The starting design is an antibody Fv directed at dihydroneopterin aldolase from Anaplasma phagocytophilum, and modelling finds no reliable way to seat it on that target. All structures and binding outcomes here are computed rather than measured.

Target: MVFQLNIEDLVVFMCIGVYNWERIIKQKVYVSINVTYSSEQGGEFLDYDTFSQRIIELLTAKDYLLLEDAISDVISFIVLEHETTLACEVKIYKPVVSFLRDSKSISISAIWNKDR

Starting design: VH: EVQLLESGGGLVQPGGSLRLSCAASGFTVSDYVMSWVRQAPGKGLEWVSSINPITGNTYYADSVKGRFTISRDNSKNTLYLQMNSLRAEDTAVYYCAREPGGFYSSKKTQPVWGQGTTVTVSS VL: QAVLTQPASLSASPGASASLTCTLRSGNIVGHYSVYWYQQKPGSPPQYLLRYNSDSSKQQGSGVPSRFSGSKDASANAGILLISGLQSEDEADYYCMIYDGLDLVFGGGTKLTVL

Co-folded model of the target and the binder:
């Protein structure tokens, strides 16, 4: 049977961006993840709490310059740790912070599929 | 059929440089997380570096950051480790490893290790 | 940072069972990790034995005898490698490993002596 795990707007406080202040100050970002996986009889379950905790740890252990690099690491972790994964989509959005206005978010998403 | 063959080890003076190679056969290097792991004489296994197959992003143990560079040449199906500013504590057997979970393969996979290449850093 | 601790040595008799522990430091929960096990004999590279996450998520390495098995002890926060029916050729160093993100974290290894 094929299942989808959907996590919407997982909150992560991480360093992300190229500006000096972004290298020092953790920013609140939102991570959305959709994992398509197969489960055989008596099969593996993706534990939401475990999954979320590992992603938060991964994203906070490193200082990322680009959202694309952060997304790539999340996808690679999912595939490495969960061999039954058939596809996943990861989206990260980061509020654009300005001294004069609180403004638009920037988001990047990536899709990985085992059958390329 | 799947094989990893390390080469490029040898004797080098402290402060010197050395480039290790890992020739892969039976699979495509760029489809997997590839890693270097070392073992000092009489000691345990120590992770050195890994490369992400999706972006080519690289990761390093704190003990080698700024001195070692992992890379790959997809046209040669080969993984490299450039080691600069070598120290006596870098003396070890260096293993190349393919991690499981092939990113563009439908086959179930397991970890695969090479035979190792010996690096000796001595005056 | 995740840290794995293994006892330095363990002795057991031929035909008996050995239970090798791999304790994950407080701050990480072993239930959240796949635990990988490697065997290394003198002068040889490490050889993959098995991976254990749960009874429904595990892998025996190619050619590894079924007398090698993995489990977890949640109360001790530890991965376990069980070797039953010990044979003299099982005398080796045994390493556990987990992925911390994309980083590989190894235990210090256990030297198993079969007396």
């Amino acid at each position: 049977m094929v299942f989808q795990l959907n996590i919407e707007d997982l909150v992560v406080f991480m360093c992300i961006g190229v500006y000096n202040w972004e290298r020092i100050i953790k920013q609140k970002v939102y991570v959305s993840i959709n994992v398509t996986y197969s489960s055989e009889q008596g099969g593996e379950f993706l534990d939401y709490d475990t999954f979320s905790q590992r992603i938060i740890e991964l994203l906070t252990a490193k200082d990322y310059l680009l959202l694309e690099d952060a997304i790539s690491d999340v996808i690679s972790f999912i595939v490495l740790e969960h061999e039954t994964t058939l596809a996943c989509e990861v989206k990260i959005y980061k509020p654009v912070v300005s001294f004069l206005r609180d403004s638009k978010s920037i988001s990047i998403s990536a899709i990985w599929n085992k059958d390329r | 059929e799947v094989q990893l063959l390390e080469s490029g080890g040898g004797l080098v003076q402290p402060g010197g440089s050395l480039r290790l190679s890992c020739a892969a056969s039976g699979f495509t290097v760029s489809d997997y997380v590839m890693s270097w792991v070392r073992q000092a004489p009489g000691k345990g296994l120590e992770w050195v570096s890994s490369i992400n197959p999706i972006t080519g992003n690289t990761y390093y143990a704190d003990s080698v950051k700024g001195r070692f560079t992992i890379s790959r040449d997809n046209s040669k199906n080969t993984l490299y480790l450039q080691m600069n500013s070598l120290r006596a504590e870098d003396t070890a057997v260096y293993y190349c490893a393919r991690e499981p979970g092939g990113f563009y393969s439908s086959k179930k996979t397991q970890p695969v290790w090479g035979q190792g290449t010996t690096v000796t850093v001595s005056s | 940072q995740a840290v794995l601790t293994q006892p330095a040595s363990l002795s057991a008799s031929p035909g008996a069972s050995a239970s090798l522990t791999c304790t994950l430091r407080s701050g990480n929960i072993v239930g959240h990790y796949s635990v990988y096990w490697y065997q290394q004999k003198p002068g040889s590279p490490p050889q993959y034995l098995l991976r254990y996450n749960s009874d429904s998520s595990k892998q025996q390495g190619s050619g590894v005898p079924s007398r090698f098995s993995g489990s977890k002890d949640a109360s001790a926060n530890a991965g376990i490698l069980l070797i039953s029916g010990l044979q003299s050729e099982d005398e080796a160093d045994y390493y556990c490993m987990i992925y911390d993100g994309l980083d590989l974290v190894f235990g210090g290894g256990t030297k198993l002596t079969v007396l």

Numbering runs sequentially along each chain. Binder residues are labelled heavy or light, and each step makes a mutation in the running best.

## Step 1: light G101S

Light G101S is predicted to weaken binding. It adds a small hydroxyl side chain to CDR-L3, but neither version has a dependable pose, so contacts cannot explain the result. The starting design stays.

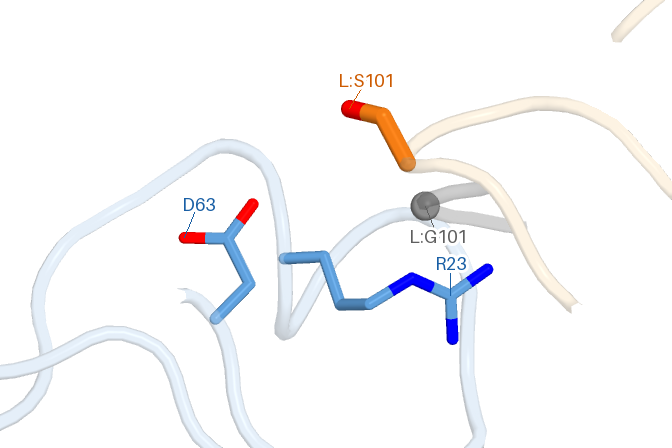
Light G101S near target R23 and D63, with the old binder laid onto the new pose, the old side chain gray, the new one orange and target residues blue. Dashes in these pictures mark polar contacts in a single prediction; only those that persist from model to model count as bonds in the text.

## Step 2: heavy Y59F

Heavy Y59F gives a poorer predicted binder and is dropped. This CDR-H2 residue keeps its ring and loses its hydroxyl. With both poses uncertain, no particular contact can be blamed.

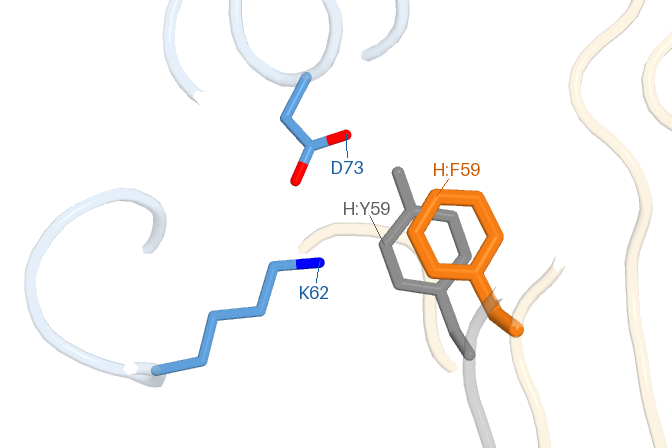
Heavy Y59F beside target K62 and D73.

## Step 3: heavy I54L

Heavy I54L is predicted to strengthen binding and becomes the running best. The Fv now takes a definite pose, with this CDR-H2 leucine against target I75 and W112. Leucine is the same size as isoleucine but branches farther from the backbone, which suggests that shape matters at this hydrophobic patch.

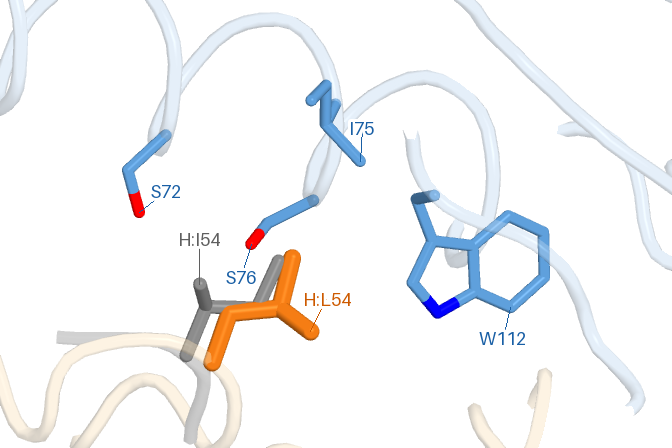
Heavy I54L among target S72, I75, S76 and W112.

## Step 4: heavy Y59E

Heavy Y59E is predicted to be very damaging. In the running best, the tyrosine lies against target D73 and hydrogen-bonds to it. Glutamate would bring a negative charge toward that aspartate, a plausible reason why the variant has no reliable pose. Tyrosine stays.

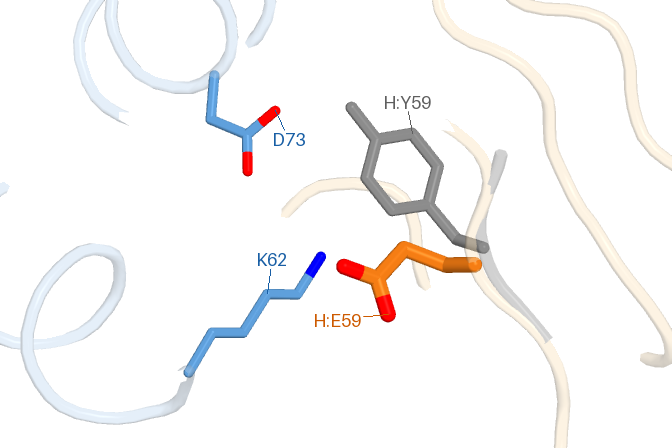
Heavy Y59E laid onto the earlier pose, with target K62 and D73.

## Step 5: light G101E

With light G101E, the Fv is a far poorer predicted binder, so glycine is kept. The glycine only grazes target R54, L58, F77 and L80, and the variant cannot be placed with confidence. A charged side chain probably fits badly in these largely hydrophobic surroundings. Since serine also fares worse, the loop may need glycine's small size or flexibility.

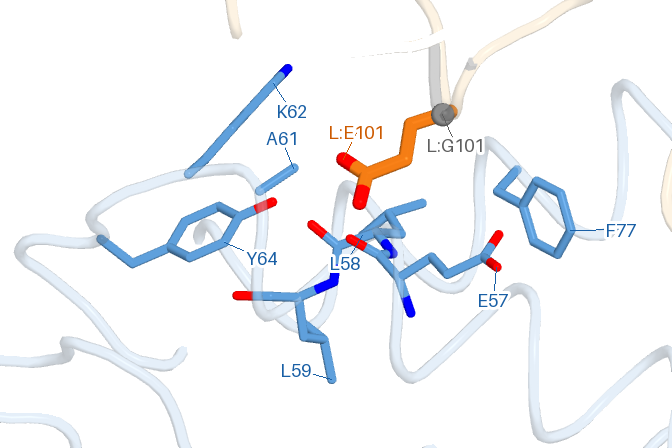
Light G101E laid onto the earlier pose, with target residues including E57, L58, K62 and F77.

## Step 6: heavy S105D

Heavy S105D is predicted to weaken binding sharply and is set aside. The CDR-H3 serine has a backbone hydrogen bond with target K114, whereas the variant has no settled pose. An aspartate might seem a good partner for lysine, and the contacts do not explain the loss.

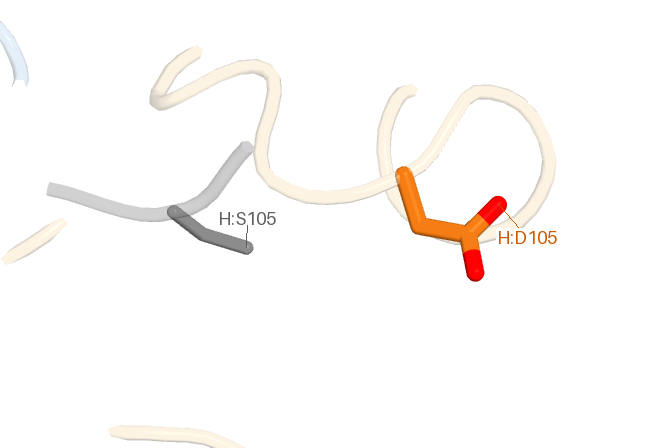
Heavy S105D laid onto the earlier pose, with no target residue near enough to draw.

## Step 7: light Y33Q

Light Y33Q makes a much poorer predicted binder. The CDR-L1 tyrosine rests on target R54 and hydrogen-bonds to target E57, and with glutamine the pose becomes uncertain. Glutamine can form hydrogen bonds, but probably cannot replace the ring's broad face and reach. Tyrosine is retained.

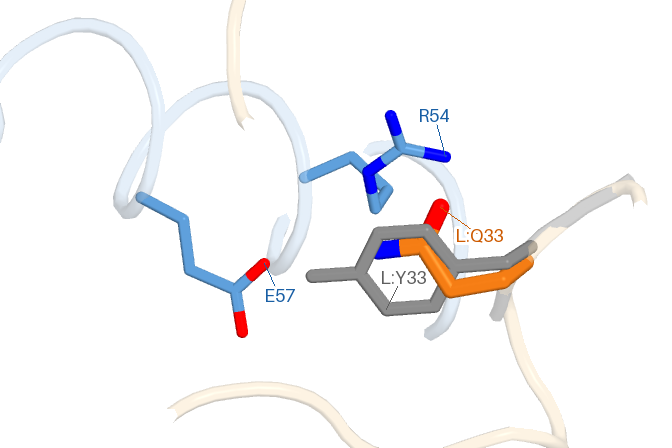
Light Y33Q laid onto the earlier pose, with target R54 and E57.

## Step 8: heavy L54G

Heavy L54G is predicted to be severely damaging. It removes the side chain that covers target I75 and W112, and no dependable pose remains. Lost hydrophobic packing is the likely cause, perhaps along with a looser loop. Leucine stays.

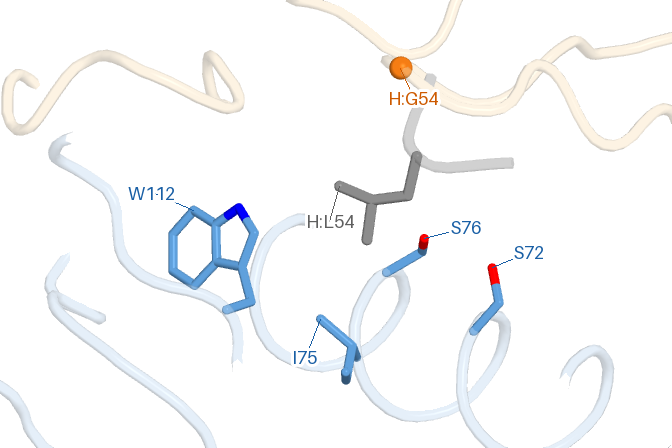
Heavy L54G laid onto the earlier pose, with target S72, I75, S76 and W112.

## Step 9: light S34F

Light S34F is predicted to strengthen binding greatly and joins heavy I54L in the running best. Where the CDR-L1 serine hardly reaches target E81, phenylalanine presses against it. Glutamate has nonpolar carbons behind its charged tip, and the ring may fill a gap beside them. In CDR-H3, heavy T109 gains a backbone hydrogen bond with target E83 while heavy G102 loses one with target K114, so the benefit may not be wholly local.

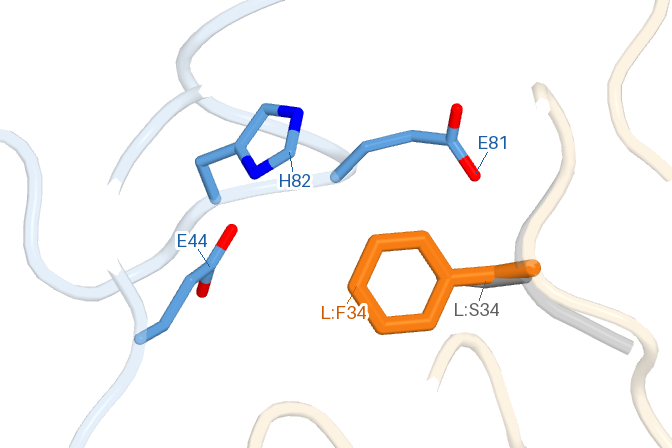
Light S34F beside target E44, E81 and H82.

## Step 10: light Y99H

Light Y99H is predicted to be tolerated, with no clear gain, and is not carried forward. Both CDR-L3 residues have a backbone hydrogen bond with target R54 and sit against target L80. Histidine trades packing against target E81 for a hydrogen bond to it. Meanwhile light F34 loses its packing against that glutamate, and heavy L54 settles more closely on target W112. These exchanges appear to cancel.

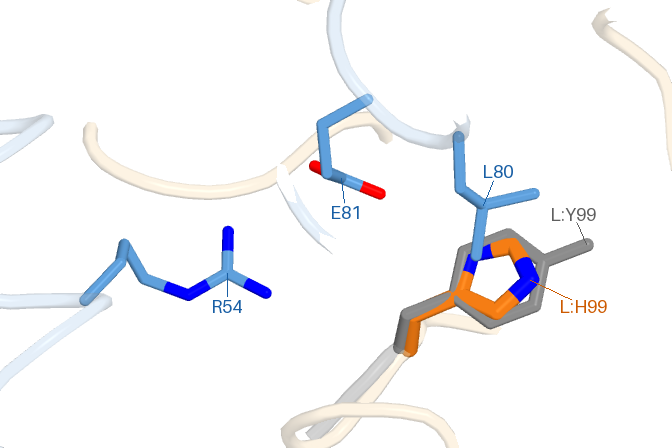
Light Y99H with target R54, L80 and E81.

## Step 11: heavy K108P

Heavy K108P yields a far poorer predicted binder and is dropped. The CDR-H3 lysine lies along target E83, while the proline variant has no trustworthy pose. Losing that contact or constraining the loop may be costly in this particular design.

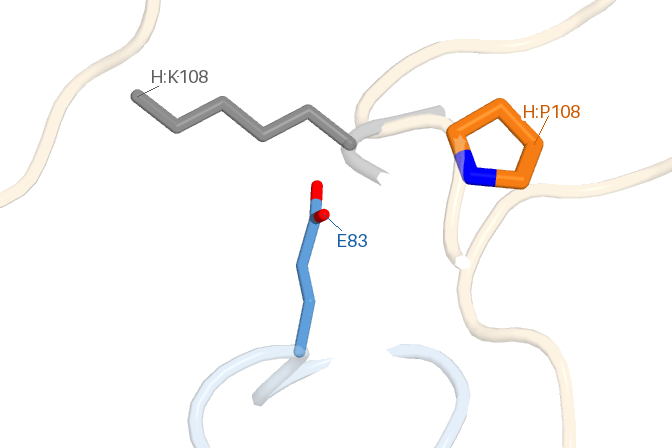
Heavy K108P with target E83.

## Step 12: heavy L54V

Heavy L54V is predicted to weaken binding markedly. Leucine sits against target I75 in the running best, and valine leaves the pose unresolved. Valine is shorter and, like isoleucine, branches next to the backbone. Leucine, which is kept, seems to offer both the reach and the shape for this patch.

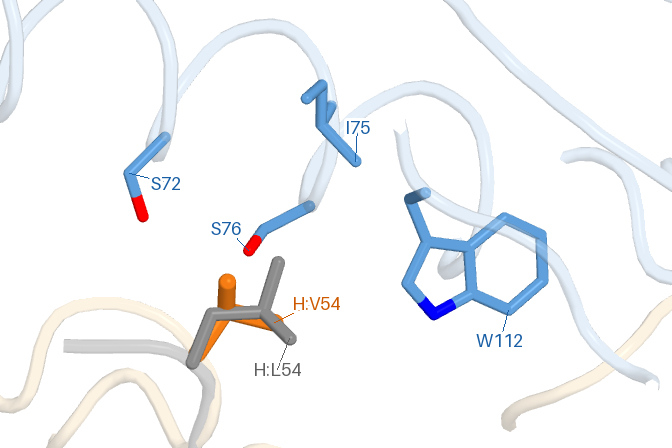
Heavy L54V laid onto the earlier pose, with target S72, I75, S76 and W112.

## Step 13: light D100A

Light D100A is predicted to be advantageous and enters the running best. The CDR-L3 aspartate sits close to target E57, another negative charge, whereas alanine makes no lasting contact with the target. The gain most likely comes from relieving repulsion, which requires no new contact.

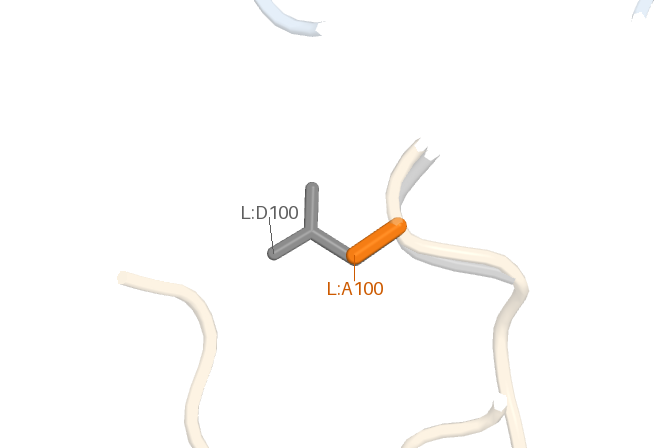
Light D100A, with no target residue close enough to show.

## Step 14: light F34A

Light F34A is a poorer predicted binder, so phenylalanine remains. Alanine only brushes target E81, where the ring had packed. Light H32 also loses its packing against target R54, and the salt bridges from light R51 to target E83 and from light D103 to target K62 disappear. The ring may therefore help seat the wider light-chain surface.

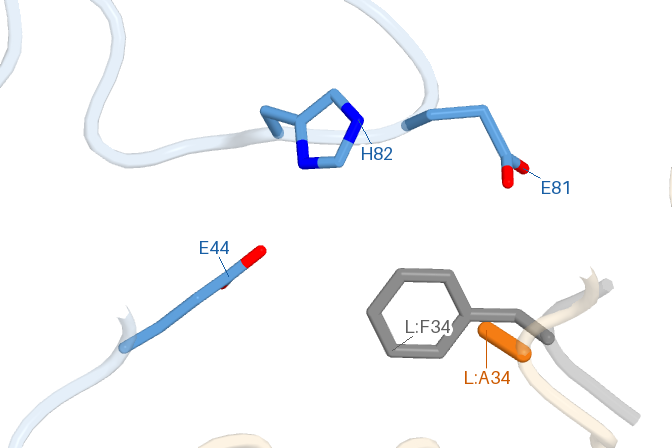
Light F34A beside target E44, E81 and H82.

## Step 15: heavy K108P

Heavy K108P is this time predicted to be tolerated, though without benefit, and lysine stays. Both residues now merely skim target E83, and with proline heavy Y104 loses its packing against target W112. The running best differs from that of step 11 only by light D100A, so relief of repulsion there may leave the interface less dependent on this lysine.

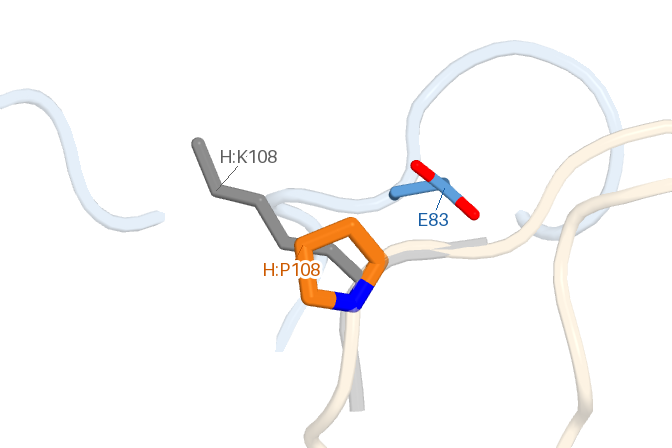
Heavy K108P near target E83.

## Step 16: heavy S106P

Heavy S106P leaves predicted binding essentially unchanged and is not adopted. Serine and proline alike make only glancing contact with target K114. This part of CDR-H3 apparently accepts a stiffer backbone without profiting from it.

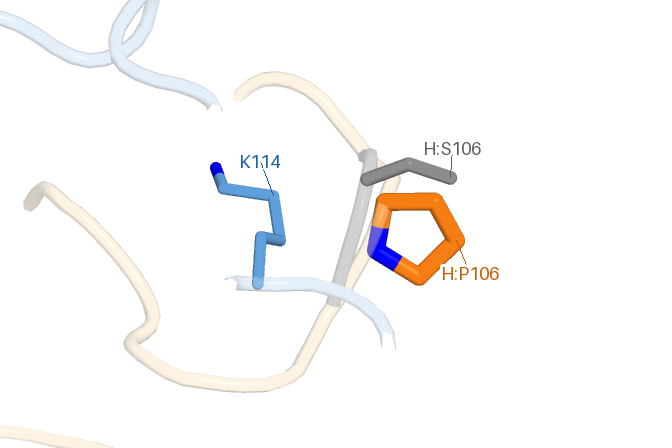
Heavy S106P near target K114.

## The best design and its interface

The overall best is heavy I54L + light S34F + light D100A, a far better predicted binder than the start, with a confidently modelled interface.

Final design: VH: EVQLLESGGGLVQPGGSLRLSCAASGFTVSDYVMSWVRQAPGKGLEWVSSINPLTGNTYYADSVKGRFTISRDNSKNTLYLQMNSLRAEDTAVYYCAREPGGFYSSKKTQPVWGQGTTVTVSS VL: QAVLTQPASLSASPGASASLTCTLRSGNIVGHYFVYWYQQKPGSPPQYLLRYNSDSSKQQGSGVPSRFSGSKDASANAGILLISGLQSEDEADYYCMIYAGLDLVFGGGTKLTVL

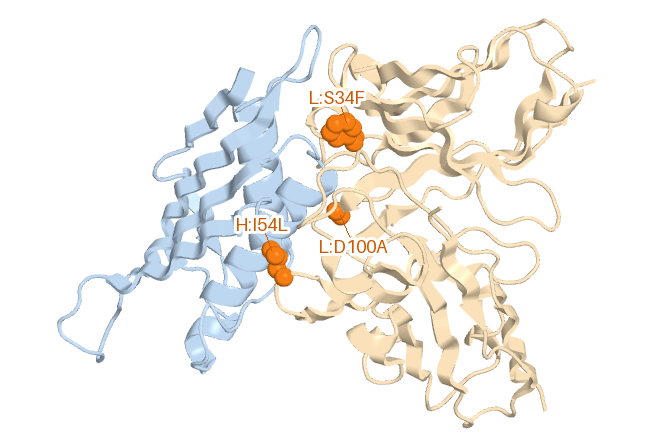
The whole final complex, with the target pale blue, the binder pale orange and side chains that differ from the start as orange spheres.

The predictions favor hydrophobic side chains of fitting shape over the target's helical I75, F77, V79 and L80 and the neighbouring strand residue W112. Heavy L54, F103, Y104 and V33 and light Y99 and L102 cover this surface. Leucine is preferred at heavy 54 over isoleucine, valine and glycine. Beside target E81, light 34 does better with a large ring than with serine or alanine, while light 99 accepts tyrosine or histidine.

Around this core, the predictions favor tyrosines that both pack and hydrogen-bond: heavy Y59 at target D73, and light Y33 at target R54 and E57. Heavy N52, T55 and N57 add hydrogen bonds along target D69, S72 and S76, and light R51 and D103 pair with target E83 and K62 respectively, though none of these is tested by mutation.

The predictions argue against acidic side chains facing target D73 or E57, as at heavy 59 and light 100, and against aspartate at heavy 105. Light 101 is best left as glycine. Proline brings no gain at heavy 106 or 108, and at heavy 108 its predicted cost depends on the rest of the design.